Side-chain swaps in an antibody Fv against a Methylovulum integrase

The target, an integrase from Methylovulum or possibly one domain of it: MSILADEIRRLAHRYVRKGGKAHRRKQVQKLLLFVAWVETQEPVGHPARLGKRHVIGFWRAHDGLSDKTRYGYWLALCVLWGWLDKPGKPPRPFLRG

The starting Fv: VH: EVQLQQSGAELVRPGASVKLSCTASGFTRTNKQLHWVKQRPEQGLEWIGRIFMKTGESRYAPKFQDKATITADTSSNTAYLQLSSLTSEDTAVYYCTRLVFQLLPALQYWGQGTTLTVSS VL: DIQMTQTTSSLSASLGDRVTISCRASQDLYGILNWYQQKPDGTVKLLIYYADNLASGVPSRFSGSGSGTDYSLTISNLEQEDIATYFCQQFSASSSTFGGGTKVEIK

A model of the two together, with the target as the first chain:
Amino acid sequence: MSILADEIRRLAHRYVRKGGKAHRRKQVQKLLLFVAWVETQEPVGHPARLGKRHVIGFWRAHDGLSDKTRYGYWLALCVLWGWLDKPGKPPRPFLRG
Amino acid sequence: EVQLQQSGAELVRPGASVKLSCTASGFTRTNKQLHWVKQRPEQGLEWIGRIFMKTGESRYAPKFQDKATITADTSSNTAYLQLSSLTSEDTAVYYCTRLVFQLLPALQYWGQGTTLTVSS
Amino acid sequence: DIQMTQTTSSLSASLGDRVTISCRASQDLYGILNWYQQKPDGTVKLLIYYADNLASGVPSRFSGSGSGTDYSLTISNLEQEDIATYFCQQFSASSSTFGGGTKVEIK
């Protein structure tokens, strides 16, 4: 069982039960895919250890995704930043034009 | 061409240990993880665990924590599955498998399987 | 651990039939569920990833659907080469659980 995935599900518990449920569930899916990707790069024991370098690495590894798709991931990461009480916003994706 | 080549069939006695191998070739990018899966005769697939090839860090399903040891040799791009204190319950086909770098979480590449028979 | 259940262990169908295989998870997977085909010779192939995405080289007669805890794999037009056992899987980089499998045979 992935420690990061379990923590994402725990943090998302109330978030997915409100309002735009389908949209919020899709954002949680993106977060689960993000942390699964991080775990293929290195072992990370806790979400608090997720940082800007993991997000930048994610953009580099997924440079084949459209700007719209990467923006969707960035919005989900903004939600995660809020849950983790991190300052500022996560790094924005690289634009292709 | 991407391939996972597994070691040959093994016939061993109860109580012994065995070490199975899986060598990767043809990958254009370094794949960081390798996974092992068990399949008993006429039964389903059971995930055993995985290893980070570069660091040797491993993780196991609870059922296999006292049975299996996964190691890696980065220089030969080879992973190993060691099974200890063998019983008839360990008779199975064992597969190695790896992620596609961009397709997570999915196991796209599978070895041919290694048959282990534990017999008196 | 997340439990994966395929209640149908085997089924028989005629060539050309529409076949649906079900899978249930003990927890919400958020659509992160894969399907695998294992041929009688033991060869294992990824069919579907993230519930409904067709893997490269997989025929379009295969499709996946579902959300939450309930997922299915559909073969729209069963062919002889589709004789196999089909497994669902929840997966993360640190853990994985497979369903028990559903064997598909031709009548």

The site was mostly helical. VL lay against target R25 to L33 and the N-terminus, while VH covered target W37 to P43 and reached toward A61. Numbering runs sequentially along each chain. All structures and effects on binding were computed, not measured.

Step 1 combined VH F52->W with VL Y30->A and I32->L, and scored far below the start. VL Y30 had rested against target V16, R25, V28, Q29 and L32, a surface alanine could hardly cover. The variant had no reliable pose, however, so the bulkier VH W52 was also a suspect.

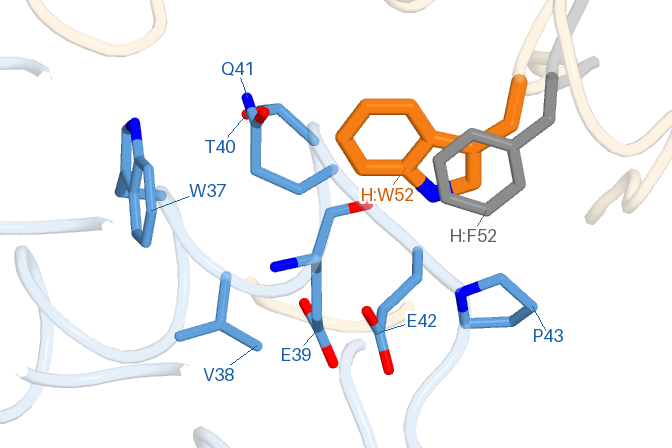
VH F52->W overlaid on the earlier pose, with the old side chain gray, the new one orange and target W37 to P43 blue. These views use one predicted model apiece and draw its polar contacts as dashes; a bond that most other predictions lack is treated as absent in the text.

Step 2 tried VH R59->Y, F101->Y and Q102->W with VL I32->K, and the modelled interface deteriorated sharply, leaving no trustworthy pose. VH R59 and Q102 had hydrogen-bonded to the backbones of target M1 and A61. VL I32 had sat against target Q29, L32 and L33, a largely greasy patch that probably disfavored a charge.

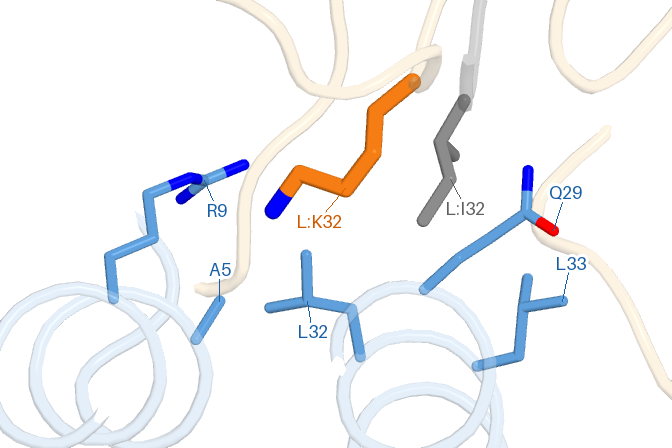
VL I32->K superimposed on the earlier pose, near target Q29, L32 and L33.

Step 3, VL I32->L alone, was predicted to improve binding and became the running best. Leucine touched the same target Q29, L32 and L33, so its different branching may simply have fitted better. Elsewhere, VH L103 gained target F58, H62 and L65, while VH Q33 and F52 let go of target E39. This swap was therefore unlikely to have caused the loss in step 1.

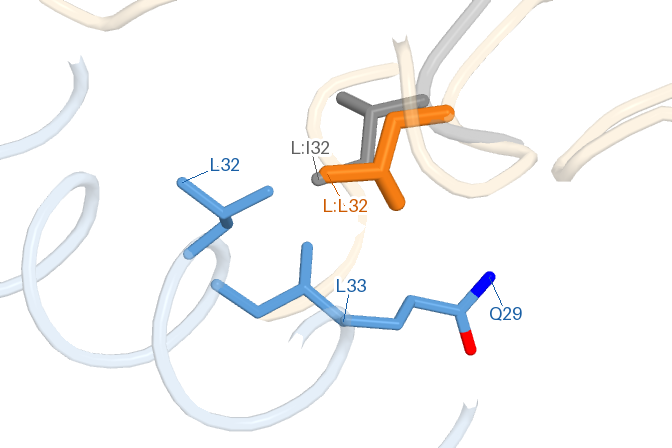
VL I32->L beside target Q29, L32 and L33.

Step 4 brought VH F52->Y and R59->G together with VL D28->S and Y30->E, scoring far below the running best. No dependable pose emerged. Serine could not reproduce the salt bridge from VL D28 to target R25, and glutamate put a charge where the VL Y30 ring had packed. Either might have been costly.

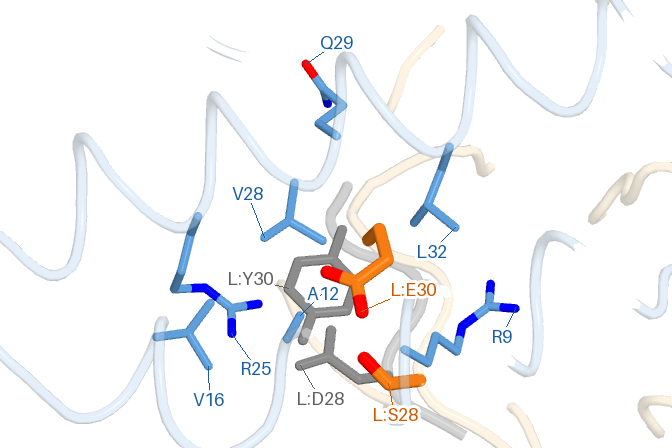
VL Y30->E and D28->S laid onto the earlier pose, near target R9, R25 and Q29.

In step 5, VH R59->Y with VL D28->S and Y30->S was predicted to impair binding severely. The variant again could not be placed with confidence. Since VH R59 had no persistent contact in the running best, suspicion fell on the missing acid and ring in CDR-L1.

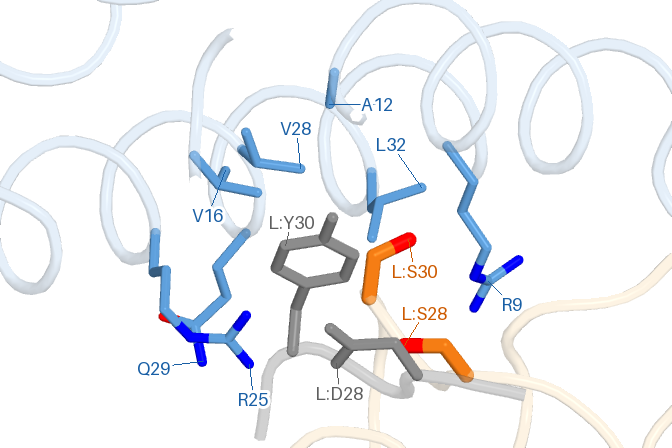
VL Y30->S and D28->S on the earlier pose, with target R25, V28 and Q29.

Step 6 made four VL swaps, D28->G, Y30->D, L32->I and S95->Q, and the modelled interface deteriorated badly. VL S95 had only grazed target M1. Losing the same acid and ring while undoing step 3 seemed a likelier cause, though the pose was too uncertain to tell.

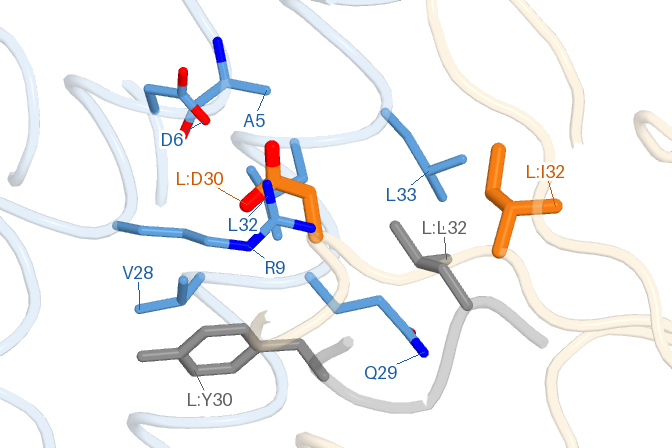
VL Y30->D and L32->I overlaid on the earlier pose, near target Q29, L32 and L33.

Step 7, VH F52->Y and L103->N with VL S95->P, scored above the running best and replaced it. The pose shifted. Where VH F52 had touched only target T40, tyrosine packed against target E39, E42 and P43 and hydrogen-bonded to the E39 and E42 backbones, which suited its added hydroxyl. VH N103 exchanged leucine's contacts with target F58, H62, L65 and Y73 for W37, and VL P95 still only brushed target M1. Tyrosine was a plausible contributor, but was not tested alone.

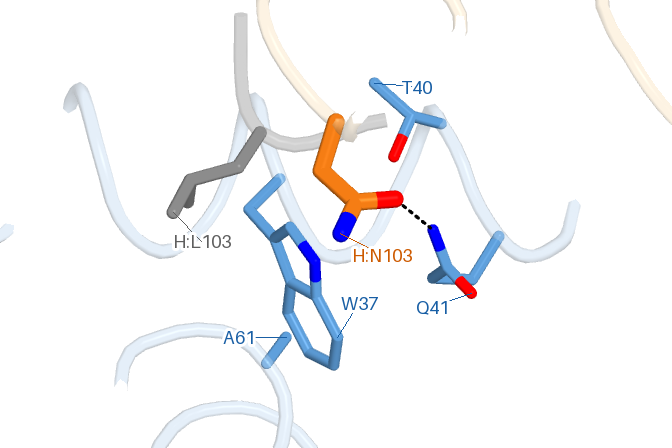
VH L103->N near target W37, T40, Q41 and A61, with the old binder laid onto the new pose.

Step 8 introduced VH Y52->A with VL L32->Y and S94->F, and was predicted to impair binding greatly. There was no credible pose to inspect. Alanine removed both ring and hydroxyl, VL Y32 may have crowded target L32 and L33, and phenylalanine may have disturbed the backbone hydrogen bond from VL S94 to target D6.

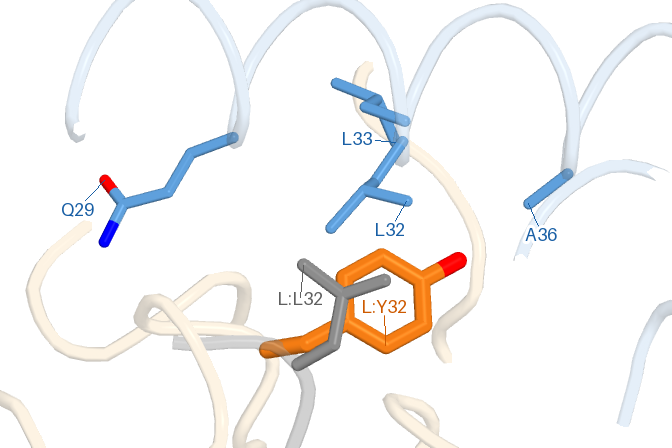
VL L32->Y beside target Q29, L32, L33 and A36.

With VH N31->S, K32->N, Q33->V and P105->K in step 9, the modelled interface improved, and all four swaps were carried forward. VH K32 had skimmed target T40 and Q41, whereas the shorter asparagine hydrogen-bonded to the Q41 backbone. VH V33 traded a hydrogen bond to the target E39 backbone for packing against T40. VH position 31 stayed out of contact, and VH K105 lost proline's contact with target A36. A closer fit of CDR-H1 may have explained the gain.

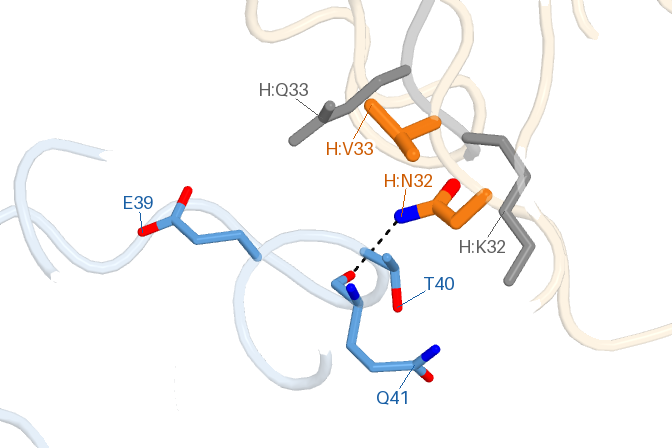
VH K32->N and Q33->V with target E39, T40 and Q41.

Step 10, VL L29->F alone, scored below the running best. Leucine had lightly touched target R9, and phenylalanine found no lasting partner. VH F101 and N103 also lost contacts with target H62, so the larger ring may have altered how the Fv sat, but the local contacts offered little explanation.

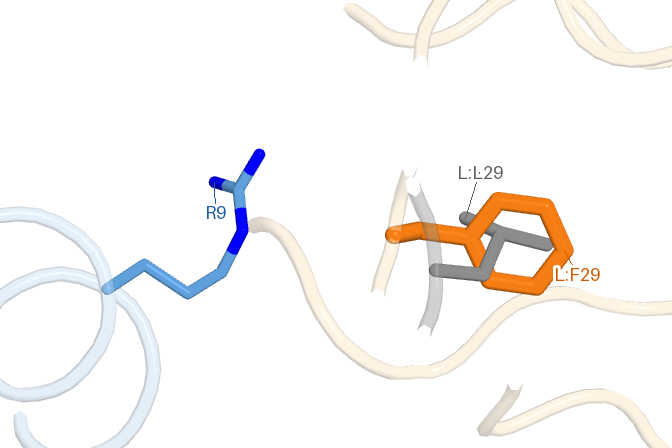
VL L29->F near target R9.

Step 11 tested VH Q102->I, which scored about level with the running best and was not kept. Glutamine had packed against target A61, while isoleucine only brushed A61 and H62. That packing apparently mattered little.

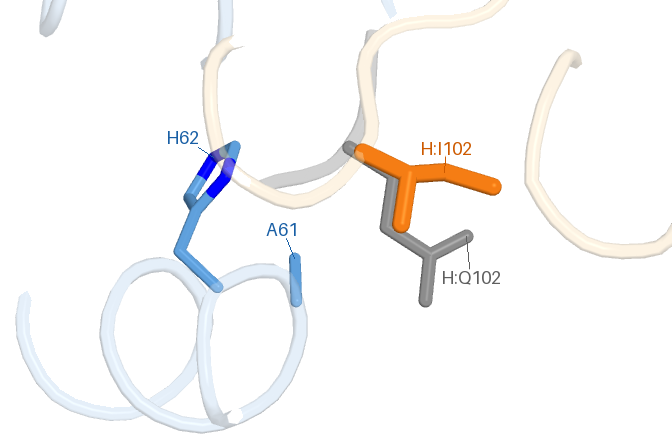
VH Q102->I beside target A61 and H62.

In step 12, VH Q102->K and L104->A with VL D28->N made the modelled interface deteriorate steeply. VH K102 made only glancing contact, and VH A104 kept target L65, Y73 and the backbone hydrogen bond to H62 while adding L33. VL N28, similar to aspartate in size but neutral, lost both the salt bridge to target R25 and the backbone hydrogen bond to R9. That pointed toward the charge without isolating it.

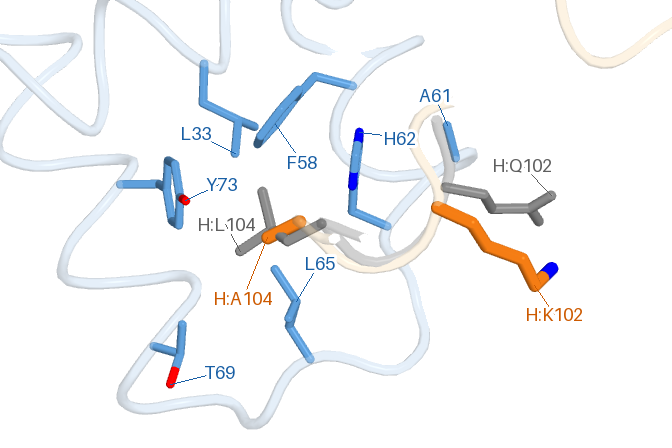
VH L104->A and Q102->K among target A61, H62, L65 and Y73.

Step 13 combined VH E57->D, Q102->I and L107->T and was predicted to impair binding. VH D57 still met target P43, VH position 107 had no stable contact either way, and the isoleucine had been neutral alone. VH R50 lost its bonds to target M1 and E39, but the swapped residues' own contacts did not explain the decline.

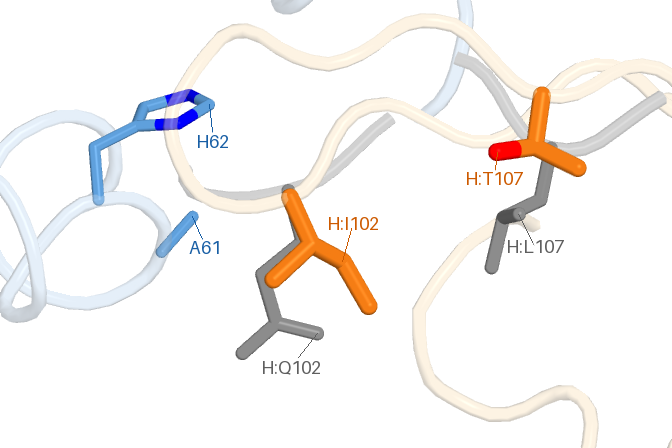
VH Q102->I and L107->T with target A61 and H62.

Step 14, VH E57->D and F101->I with VL L29->T and S94->T, left predicted binding essentially unchanged, and the running best stood. VH I101 retained target A36 and W37, lost L33 and H62, and gained T40. VL T94 added hydrogen bonds to target S2 and D6, perhaps compensating, while the other two positions kept their contacts. VH R50 lost the same bonds here, so that loss alone was a poor explanation for step 13.

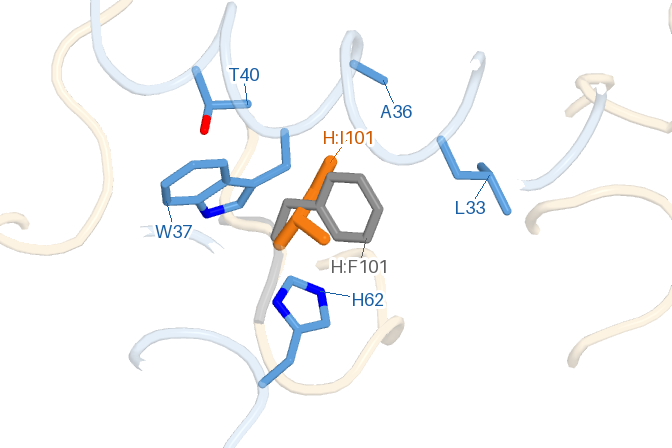
VH F101->I among target L33, A36, W37, T40 and H62.

Step 15 made VL D28->S, Y30->D and S94->A, and scored far below the running best. VL D30 formed a salt bridge with target R9 but gave up tyrosine's contacts with target R25, V28, Q29 and L32. VL S28 disengaged, and VL A94 exchanged the hydrogen bond to target D6 for packing against M1. The new ion pair apparently could not repay those losses.

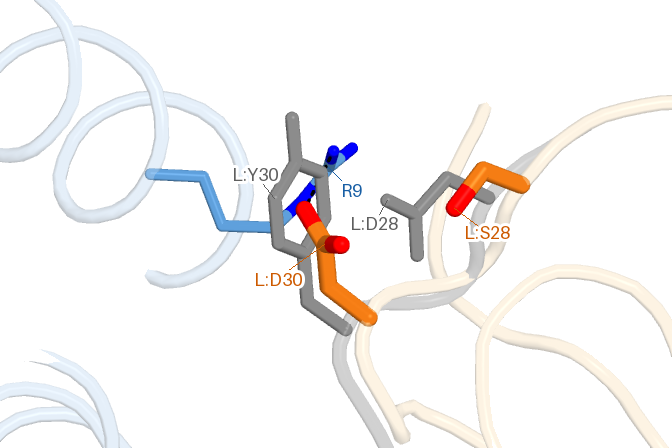
VL Y30->D and D28->S near target R9, with the old binder laid onto the new pose.

Step 16 joined VH Y52->F to VL Y30->T, Y50->V and S94->R, and the modelled interface deteriorated markedly. VH F52 preserved the packing but lost the hydrogen bonds to target E39. VL T30 bonded to target R9 and touched L32, covering much less than tyrosine had. VL V50 still met target L33, while VL R94 left target D6 for M1 and I3. The damage may well have been shared.

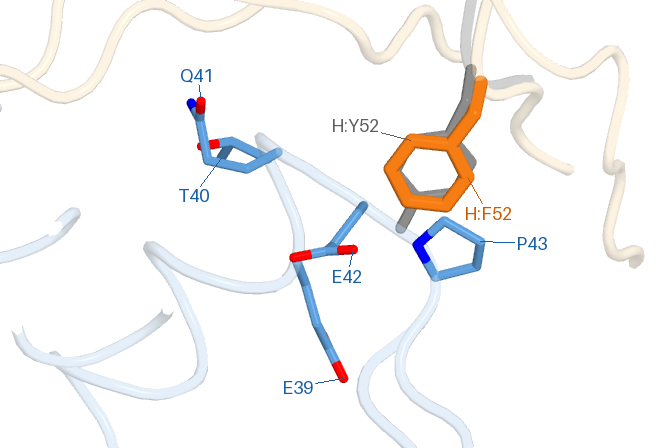
VH Y52->F beside target E39 to P43.

The best design was that of step 9, which scored far above the start and had a confidently predicted interface. It carried VL I32->L and S95->P with VH N31->S, K32->N, Q33->V, F52->Y, L103->N and P105->K.

Its sequence: VH: EVQLQQSGAELVRPGASVKLSCTASGFTRTSNVLHWVKQRPEQGLEWIGRIYMKTGESRYAPKFQDKATITADTSSNTAYLQLSSLTSEDTAVYYCTRLVFQNLKALQYWGQGTTLTVSS VL: DIQMTQTTSSLSASLGDRVTISCRASQDLYGLLNWYQQKPDGTVKLLIYYADNLASGVPSRFSGSGSGTDYSLTISNLEQEDIATYFCQQFSASPSTFGGGTKVEIK

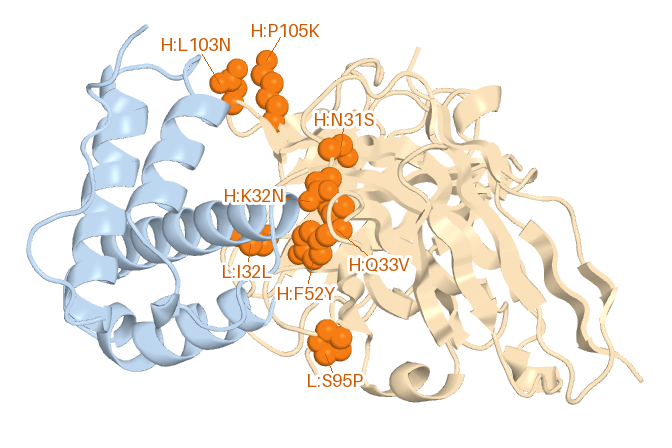
The final complex, with the target pale blue, the binder pale orange and side chains that differ from the start as orange spheres.

For this target, the predictions favored a broad aromatic at VL Y30 along the target helix from R25 to L32, an acid at VL D28 facing target R25, and leucine at VL position 32 against target L32 and L33. Only the leucine's benefit was shown by a single swap. On VH, they favored the ring and hydroxyl of Y52 at target E39 to P43, with compact N32 and V33 nearby. In the final model, VH F101 and L104 supplied hydrophobic packing, and polar VH N103 bonded along the target backbone from A61 to G64. VH position 102 tolerated isoleucine, and VL position 94 seemed best kept as serine or threonine near target D6.

The predictions argued against replacing VL Y30 with anything small or acidic, or taking the charge from VL D28: every such variant scored far lower, although always alongside other swaps. With the same caveat, they disfavored lysine or tyrosine at VL position 32 and alanine or tryptophan at VH position 52.